The target was a DUF4262 domain-containing protein.

Target sequence: MRDIDDFLRRQDQIIDTTGWAVTHVLPTDDDPDTTAPFAYTVGLTAHDYPELIAAGLPPEVAHSLLNDLARRVYDKAERFAHGQSISDLIAGYDAVIIDGPPTDELLPAMAINRYGRDQIRLQQMVRPDQKGRFPWDNGYSFDPHAQPLIAQL

Starting minibinder sequence: MSKKQLKKFEKKIEKLAKKYGKSDSEETKQYIKRLLFILKEYKKNRKDKLIRLNLIQLYSNFKYFLKEKKK

Modelled complex:
């Protein structure tokens, strides 16, 4: 117990000095074909804010979008509400923020390890399909498993 | 994951650590140290689901980091 806690504390100092880091969880060859990639922040919990998470996006896109949102929270003290639409994040589209708990499909294990499960809250940035529709809309065109959600609107 | 899949995964981590453990940037060495430390703790208590997921996600993030470094 004490040895692993000491080691993890030393290795996580990088997150403390930069404010947050984005962790990428990519499917492996051994995962089911329907396994969605996801990415999440580690660090915002220390500043009394949910970690930000995105699923079903190319890693480079998720990286850019999560860093943009995290900078708004950390540097600009911006707060996002559950159900809030964001029109200036993805060119040509609205995105929606939802609040929810970690799920089996979207488990931010490095954040949970750092802060404890009871301290972790999540906000997910939900992207629309190419016609601007969200998973809860009629006519949403993507496979529901391609963007698993932490909550329902 | 099956026991076979988990053992194959452990070998992937060990191979990666040998390749990058001594010759790369300080950041790369720190990632390798984290991977090896968590792998060692996982081996002591293989039933700890959270440690296993932490190891898997740390490995995934390291592979992403290596890919971005080559750009």
């Amino acid at each position: 117990m004490r040895d692993i806690d000491d080691f993890l504390r030393r290795q996580d100092q990088i997150i403390d000095t930069t404010g947050w880091a984005v962790t990428h969880v990519l499917p492996t060859d051994d995962d089911p074909d329907t396994t969605a990639p996801f990415a999440y922040t580690v660090g915002l919990t220390a500043h009394d804010y949910p970690e930000l998470i995105a699923a079903g996006l190319p890693p480079e896109v998720a990286h850019s979008l999560l860093n943009d949102l995290a900078r708004r929270v950390y540097d600009k003290a911006e707060r996002f509400a559950h159900g809030q639409s964001i029109s200036d994040l993805i060119a040509g589209y609205d995105a929606v923020i939802i609040d929810g708990p970690p799920t089996d499909e979207l488990l931010p294990a490095m954040a949970i390890n750092r802060y404890g499960r009871d301290q972790i809250r999540l906000q997910q940035m939900v992207r629309p399909d190419q016609k601007g529709r969200f998973p809860w809309d009629n006519g949403y065109s993507f496979d529901p498993h391609a963007q698993p959600l932490i909550a329902q609107l | 994951m099956s026991k076979k899949q988990l053992k194959k995964f452990e070998k992937k981590i060990e191979k990666l650590a040998k390749k990058y453990g001594k010759s790369d940037s300080e950041e790369t060495k720190q990632y390798i140290k984290r991977l090896l430390f968590i792998l060692k703790e996982y081996k002591k208590n293989r039933k700890d689901k959270l440690i296993r997921l932490n190891l898997i996600q740390l490995y995934s993030n390291f592979k992403y980091f290596l890919k971005e470094k080559k750009k």

All structures and binding outcomes described here were predicted by computer, and none was measured.

## Round 1: Asn61→Thr

Asn61→Thr, in the binder's third helix, was predicted to destabilize the complex. Asn61 had rested against target Thr23 and hydrogen-bonded to the backbone of His24, both in a β-strand. The variant could not be placed reliably on the target, so it was unclear what the shorter, branched threonine had disturbed. The starting sequence remained the working design.

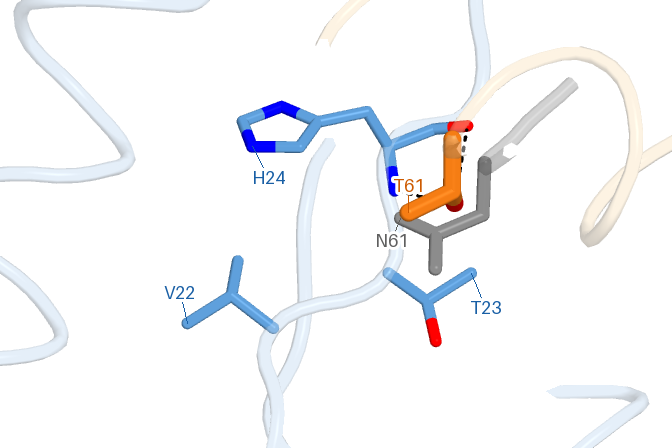
Asn61→Thr beside target Val22, Thr23 and His24, with the old side chain in gray, the new one in orange and target residues in blue. Dashes in these pictures mark polar contacts in a single prediction; only those that persist from model to model count as bonds in the text.

## Round 2: Asn61→Thr + Tyr64→Phe

Asn61→Thr + Tyr64→Phe made the binder more likely to bind, by the model, and became the working design. Thr61 gave up the packing on target Thr23 but kept the backbone hydrogen bonding to His24. Tyr64 had lain against target His24 and Pro59, whereas Phe64 also reached Glu60 and His63. Since Thr61 alone had been unfavorable, the recovery pointed to Phe64, whose ring may have settled more closely without a hydroxyl to accommodate.

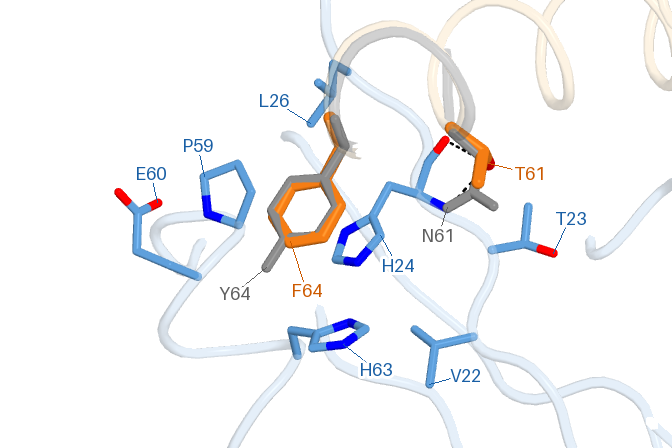
Asn61→Thr + Tyr64→Phe with target Thr23, His24, Pro59, Glu60 and His63.

## Round 3: Lys12→Gly

With Lys12→Gly, in the binder's first helix, binding became far less likely by the model, and the mutation was dropped. Lys12 had only grazed target Asp30, too little to explain why the variant had no dependable position on the target. Glycine favors flexible backbones and may have weakened the helix.

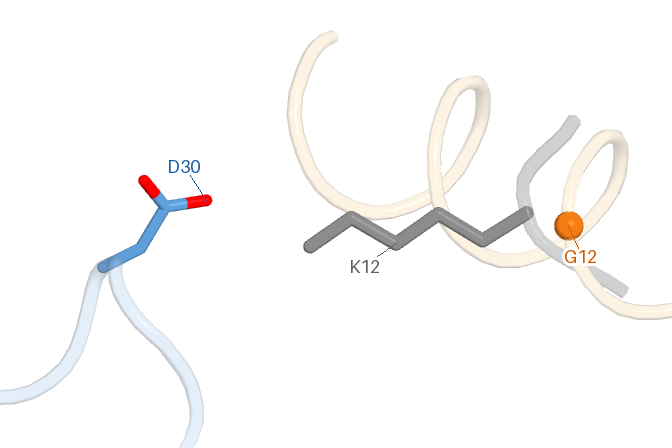
Lys12→Gly near target Asp30.

## Round 4: Phe64→Arg

Phe64→Arg was predicted to destabilize the complex severely and was discarded. The phenyl ring had covered target His24, Pro59, Glu60 and His63, and no credible complex emerged without it. Although arginine could in principle have paired with Glu60, a flexible, charged chain was probably a poor substitute for a flat surface against histidine and proline rings.

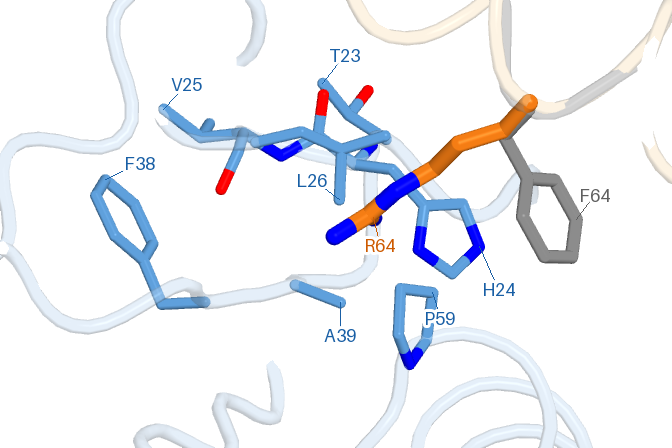
Phe64→Arg, laid onto the earlier design's pose, near target His24, Leu26, Phe38 and Pro59.

## Round 5: Arg34→His + Leu50→Ala

The pair Arg34→His + Leu50→Ala was much less likely to bind, by the model, and was not kept. Arg34, in the binder's second helix, had stretched along target Phe7 and Gln11, while Leu50, in the third, had packed against Ala109, Ile112 and Asn113. Both replacements shortened the reach toward a target helix, but the variant's placement was uncertain and neither could be blamed individually.

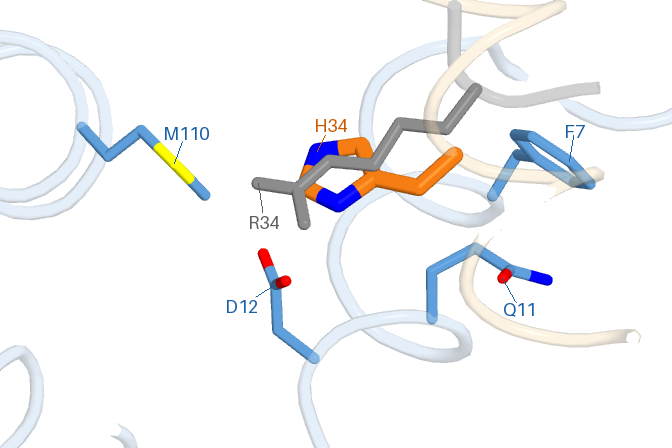
Arg34→His with target Phe7, Gln11, Asp12 and Met110.

## Round 6: Gln57→Glu

For Gln57→Glu, the prediction was a large destabilization, leaving the working design unchanged. Gln57, in the binder's third helix, had nestled among target Val25, Tyr40, Ala109 and Met110, hydrogen-bonding to Tyr40 and to the backbone of Leu107 and Ala109. The variant gave no trustworthy binding geometry. Glutamate has nearly the same shape, so the likely causes were the loss of the amide's hydrogen-bond donor and the burial of a negative charge.

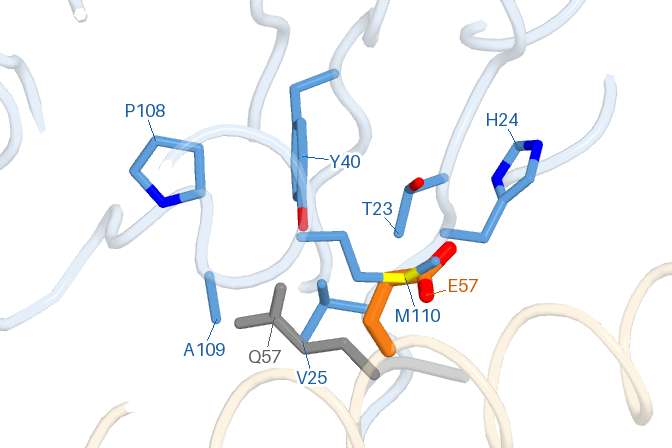
Gln57→Glu, laid onto the earlier design's pose, among target Val25, Tyr40, Ala109 and Met110.

## Round 7: Ile38→Leu

Ile38→Leu, in the binder's second helix, was predicted to stabilize the complex greatly and was carried forward. Ile38 had no persistent target contact in the working design, whereas Leu38 packed against target Leu8. Leucine branches farther from the backbone and suits helices better, which may have improved the fit. Elsewhere, binder Ser60 gained a hydrogen bond to the His24 backbone and Thr61 met Thr23, although Arg34 left Phe7 and Ser60 left Val25.

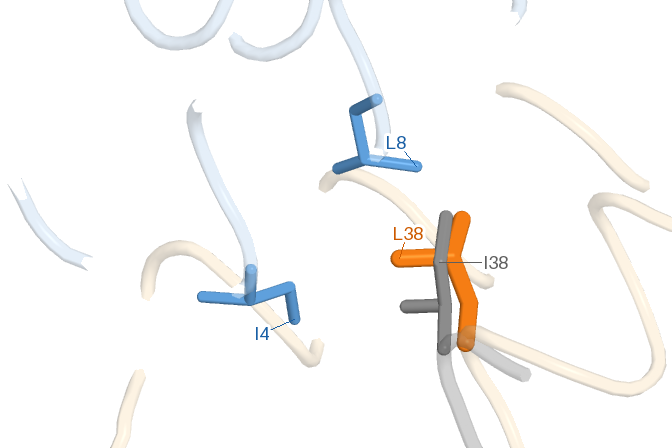
Ile38→Leu beside target Ile4 and Leu8.

## Round 8: Gln30→Asp

By the model, Gln30→Asp raised the likelihood of binding, and it joined the working design. Gln30, in the binder's second helix, had only brushed target Gln11 and Ile14, and Asp30 made no lasting contact. One turn along the helix, however, Arg34 regained its packing on target Phe7. The benefit may therefore have been indirect, with the short, acidic side chain helping to position the arginine.

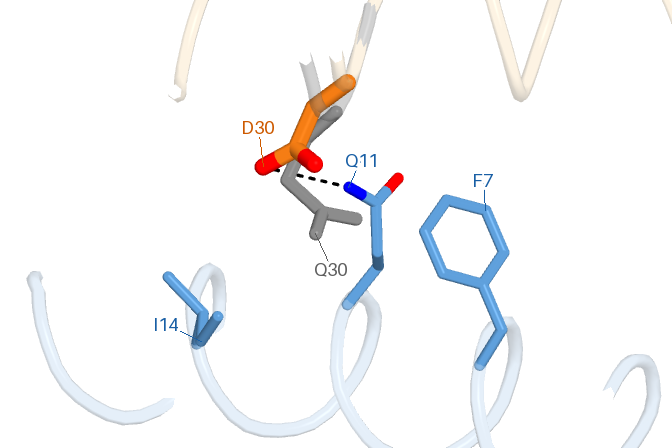
Gln30→Asp near target Phe7, Gln11 and Ile14.

## Round 9: Leu50→Gln + Leu58→Val

Together, Leu50→Gln + Leu58→Val were predicted to destabilize the complex sharply, and neither was retained. Gln50 exchanged leucine's packing on target Ala109, Ile112 and Asn113 for a hydrogen bond to the Ala109 backbone. Binder Asn54 lost its own hydrogen bond and packing there, while Val58 still touched target Met110, as Leu58 had. Reduced nonpolar coverage of this target helix was a plausible cause, though the round could not apportion it.

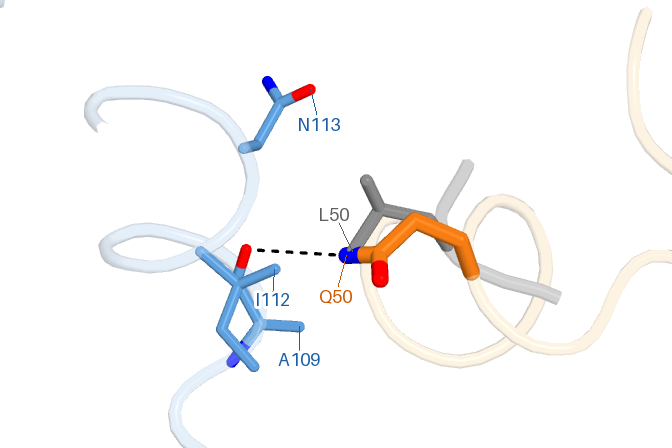
Leu50→Gln beside target Ala109, Ile112 and Asn113.

## Round 10: Leu58→Val

Leu58→Val alone left the binder far less likely to bind, by the model, and was rejected. Valine kept the contact with target Met110, but, being shorter and less suited to a helix, probably fitted it less well. Binder Leu50 also lost touch with Asn113, and gains elsewhere, including a salt bridge from binder Lys49 to target Asp104, did not compensate. Valine was thus sufficient for a large loss, leaving the effect of Gln50 in the previous round unresolved.

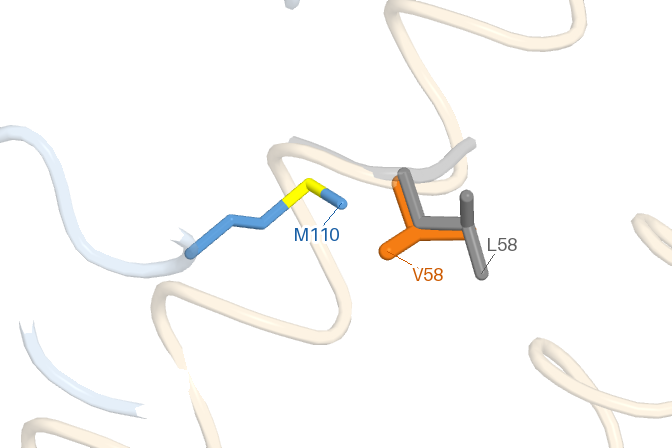
Leu58→Val against target Met110.

## Round 11: Gln57→Trp

A major predicted destabilization followed Gln57→Trp, which was set aside. Glutamine had fitted against target Val25 and Tyr40 while hydrogen-bonding to Tyr40 and the Leu107 and Ala109 backbone. No convincing arrangement was found with tryptophan, whose rigid rings were probably too bulky for the site and unable to reproduce those bonds.

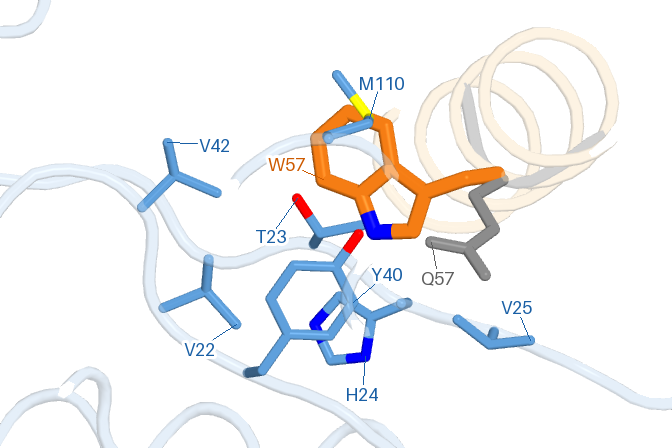
Gln57→Trp, laid onto the earlier design's pose, among target Thr23, Val25, Tyr40 and Met110.

## Round 12: Gln57→Asn

Gln57→Asn made binding much less likely in the model, and glutamine stayed. Asn57 still packed on target Val25 and Tyr40 and kept the Tyr40 hydrogen bond. It also touched Met110 and bonded to the His24 backbone, but no longer to the backbone of Leu107 or Ala109. Binder Asn54 lost its links to Ala109 and Met110 as well. An amide one methylene shorter apparently could not span the gap between the target's strands and the start of its helix.

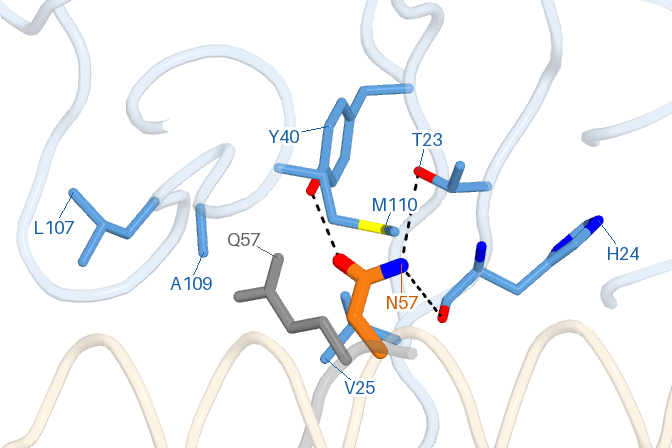
Gln57→Asn among target His24, Val25, Tyr40, Leu107, Ala109 and Met110.

## Round 13: Lys33→Glu + Leu66→Ile

Lys33→Glu + Leu66→Ile left the predicted stability of the complex essentially unchanged and were not adopted. Neither Lys33, in the binder's second helix, nor Leu66, in its third, had made sustained contact with the target. Glu33 merely skimmed target Phe7 and Ile66 stayed clear, consistent with both lying outside the main interface.

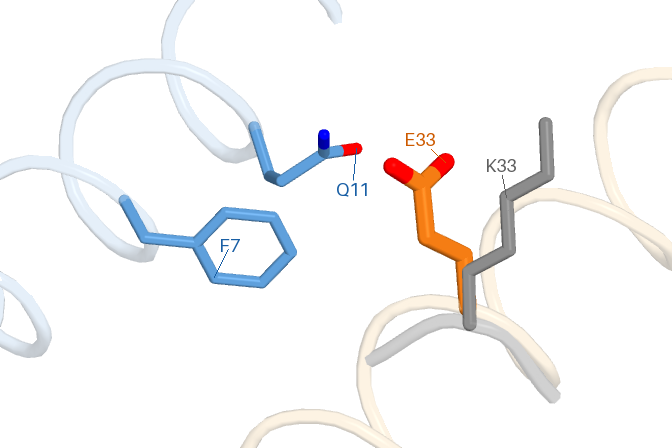
Lys33→Glu near target Phe7 and Gln11.

## Round 14: Lys33→Glu + Phe65→Tyr

With Lys33→Glu + Phe65→Tyr, the binder was about as likely to bind as before, by the model, and the working design stood. This time Glu33 formed a salt bridge with target Arg10, while Tyr65, like Phe65, had no regular target partner. The new ion pair brought no evident benefit, perhaps because water competes effectively for charges at an interface's edge.

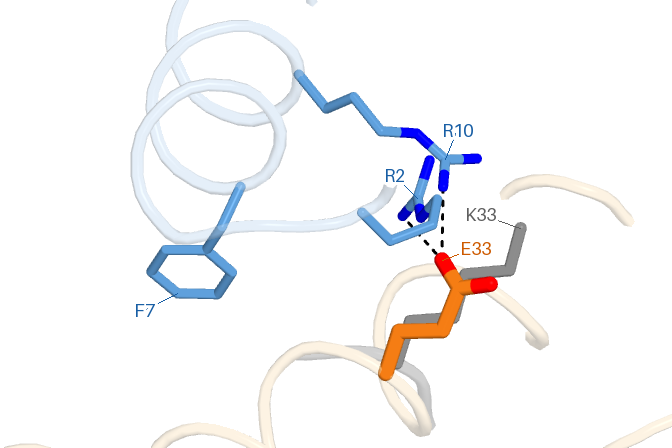
Lys33→Glu with target Arg2, Phe7 and Arg10.

## Round 15: Gln57→Leu + Phe64→Gln

Gln57→Leu + Phe64→Gln were predicted to destabilize the complex heavily and went no further. Leucine could not supply the side-chain hydrogen bonds to target Tyr40, Leu107 and Ala109, and glutamine lacked the ring that had covered His24, Pro59, Glu60 and His63. The variant's position on the target was unresolved, and either mutation, or both, could have been responsible.

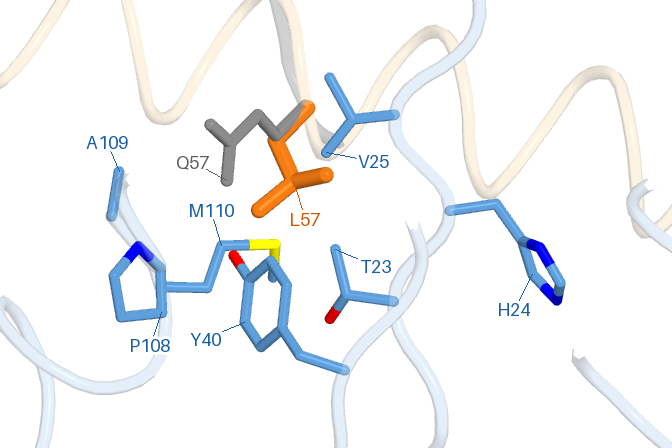
Gln57→Leu, laid onto the earlier design's pose, among target Val25, Tyr40, Ala109 and Met110.

## Round 16: Phe65→Tyr

Phe65→Tyr alone had no appreciable effect on predicted binding and was left out. Neither ring engaged the target consistently, so the added hydroxyl presumably had little to contribute. Elsewhere, binder Lys67 gained a salt bridge to target Glu60, and Leu50 lost its packing on Asn113.

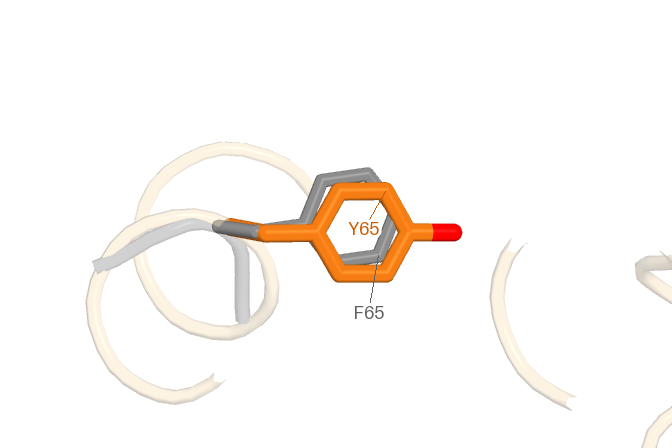
Phe65→Tyr, with no target residue close enough to be drawn.

## The final design

The best design overall, reached in round 8, carried Gln30→Asp + Ile38→Leu + Asn61→Thr + Tyr64→Phe. By the model, it was far more likely to bind than the starting design, and its interface was predicted with confidence.

Final sequence: MSKKQLKKFEKKIEKLAKKYGKSDSEETKDYIKRLLFLLKEYKKNRKDKLIRLNLIQLYSTFKFFLKEKKK

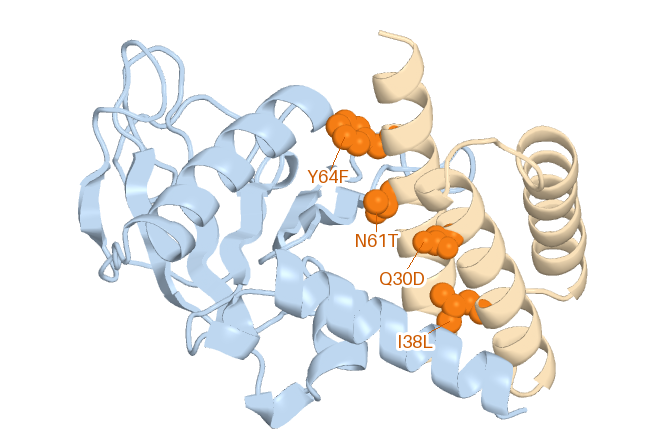
The final complex, with the target in pale blue, the binder in pale orange and side chains that differ from the start as orange spheres.

The predictions favored an interface carried mainly by the binder's third helix. Position 57 called for glutamine, whose length and neutral amide linked target Tyr40 to the Leu107 and Ala109 backbone. Phenylalanine suited position 64, over target His24 and Pro59, and leucine suited position 58, against Met110. Binder Leu50, Leu53 and Asn54 covered the target between Leu107 and Asn113, while Ser60 and Thr61 hydrogen-bonded to the backbone around His24. None of these five was shown to be optimal, and Thr61 was favorable only in the company of Phe64.

In the binder's second helix, the long Arg34 lay along target Phe7 and Gln11, and the nonpolar Phe37 met Ile4. Aspartate was preferred at 30 and leucine at 38, although neither held a steady target contact in the final structure. The predictions argued against a charged, shorter or bulkier residue at 57, arginine at 64, valine at 58, glycine at 12, and shortening 34 and 50 together. The mutations tried at 33, 65 and 66 offered no predicted advantage, even when they added a salt bridge.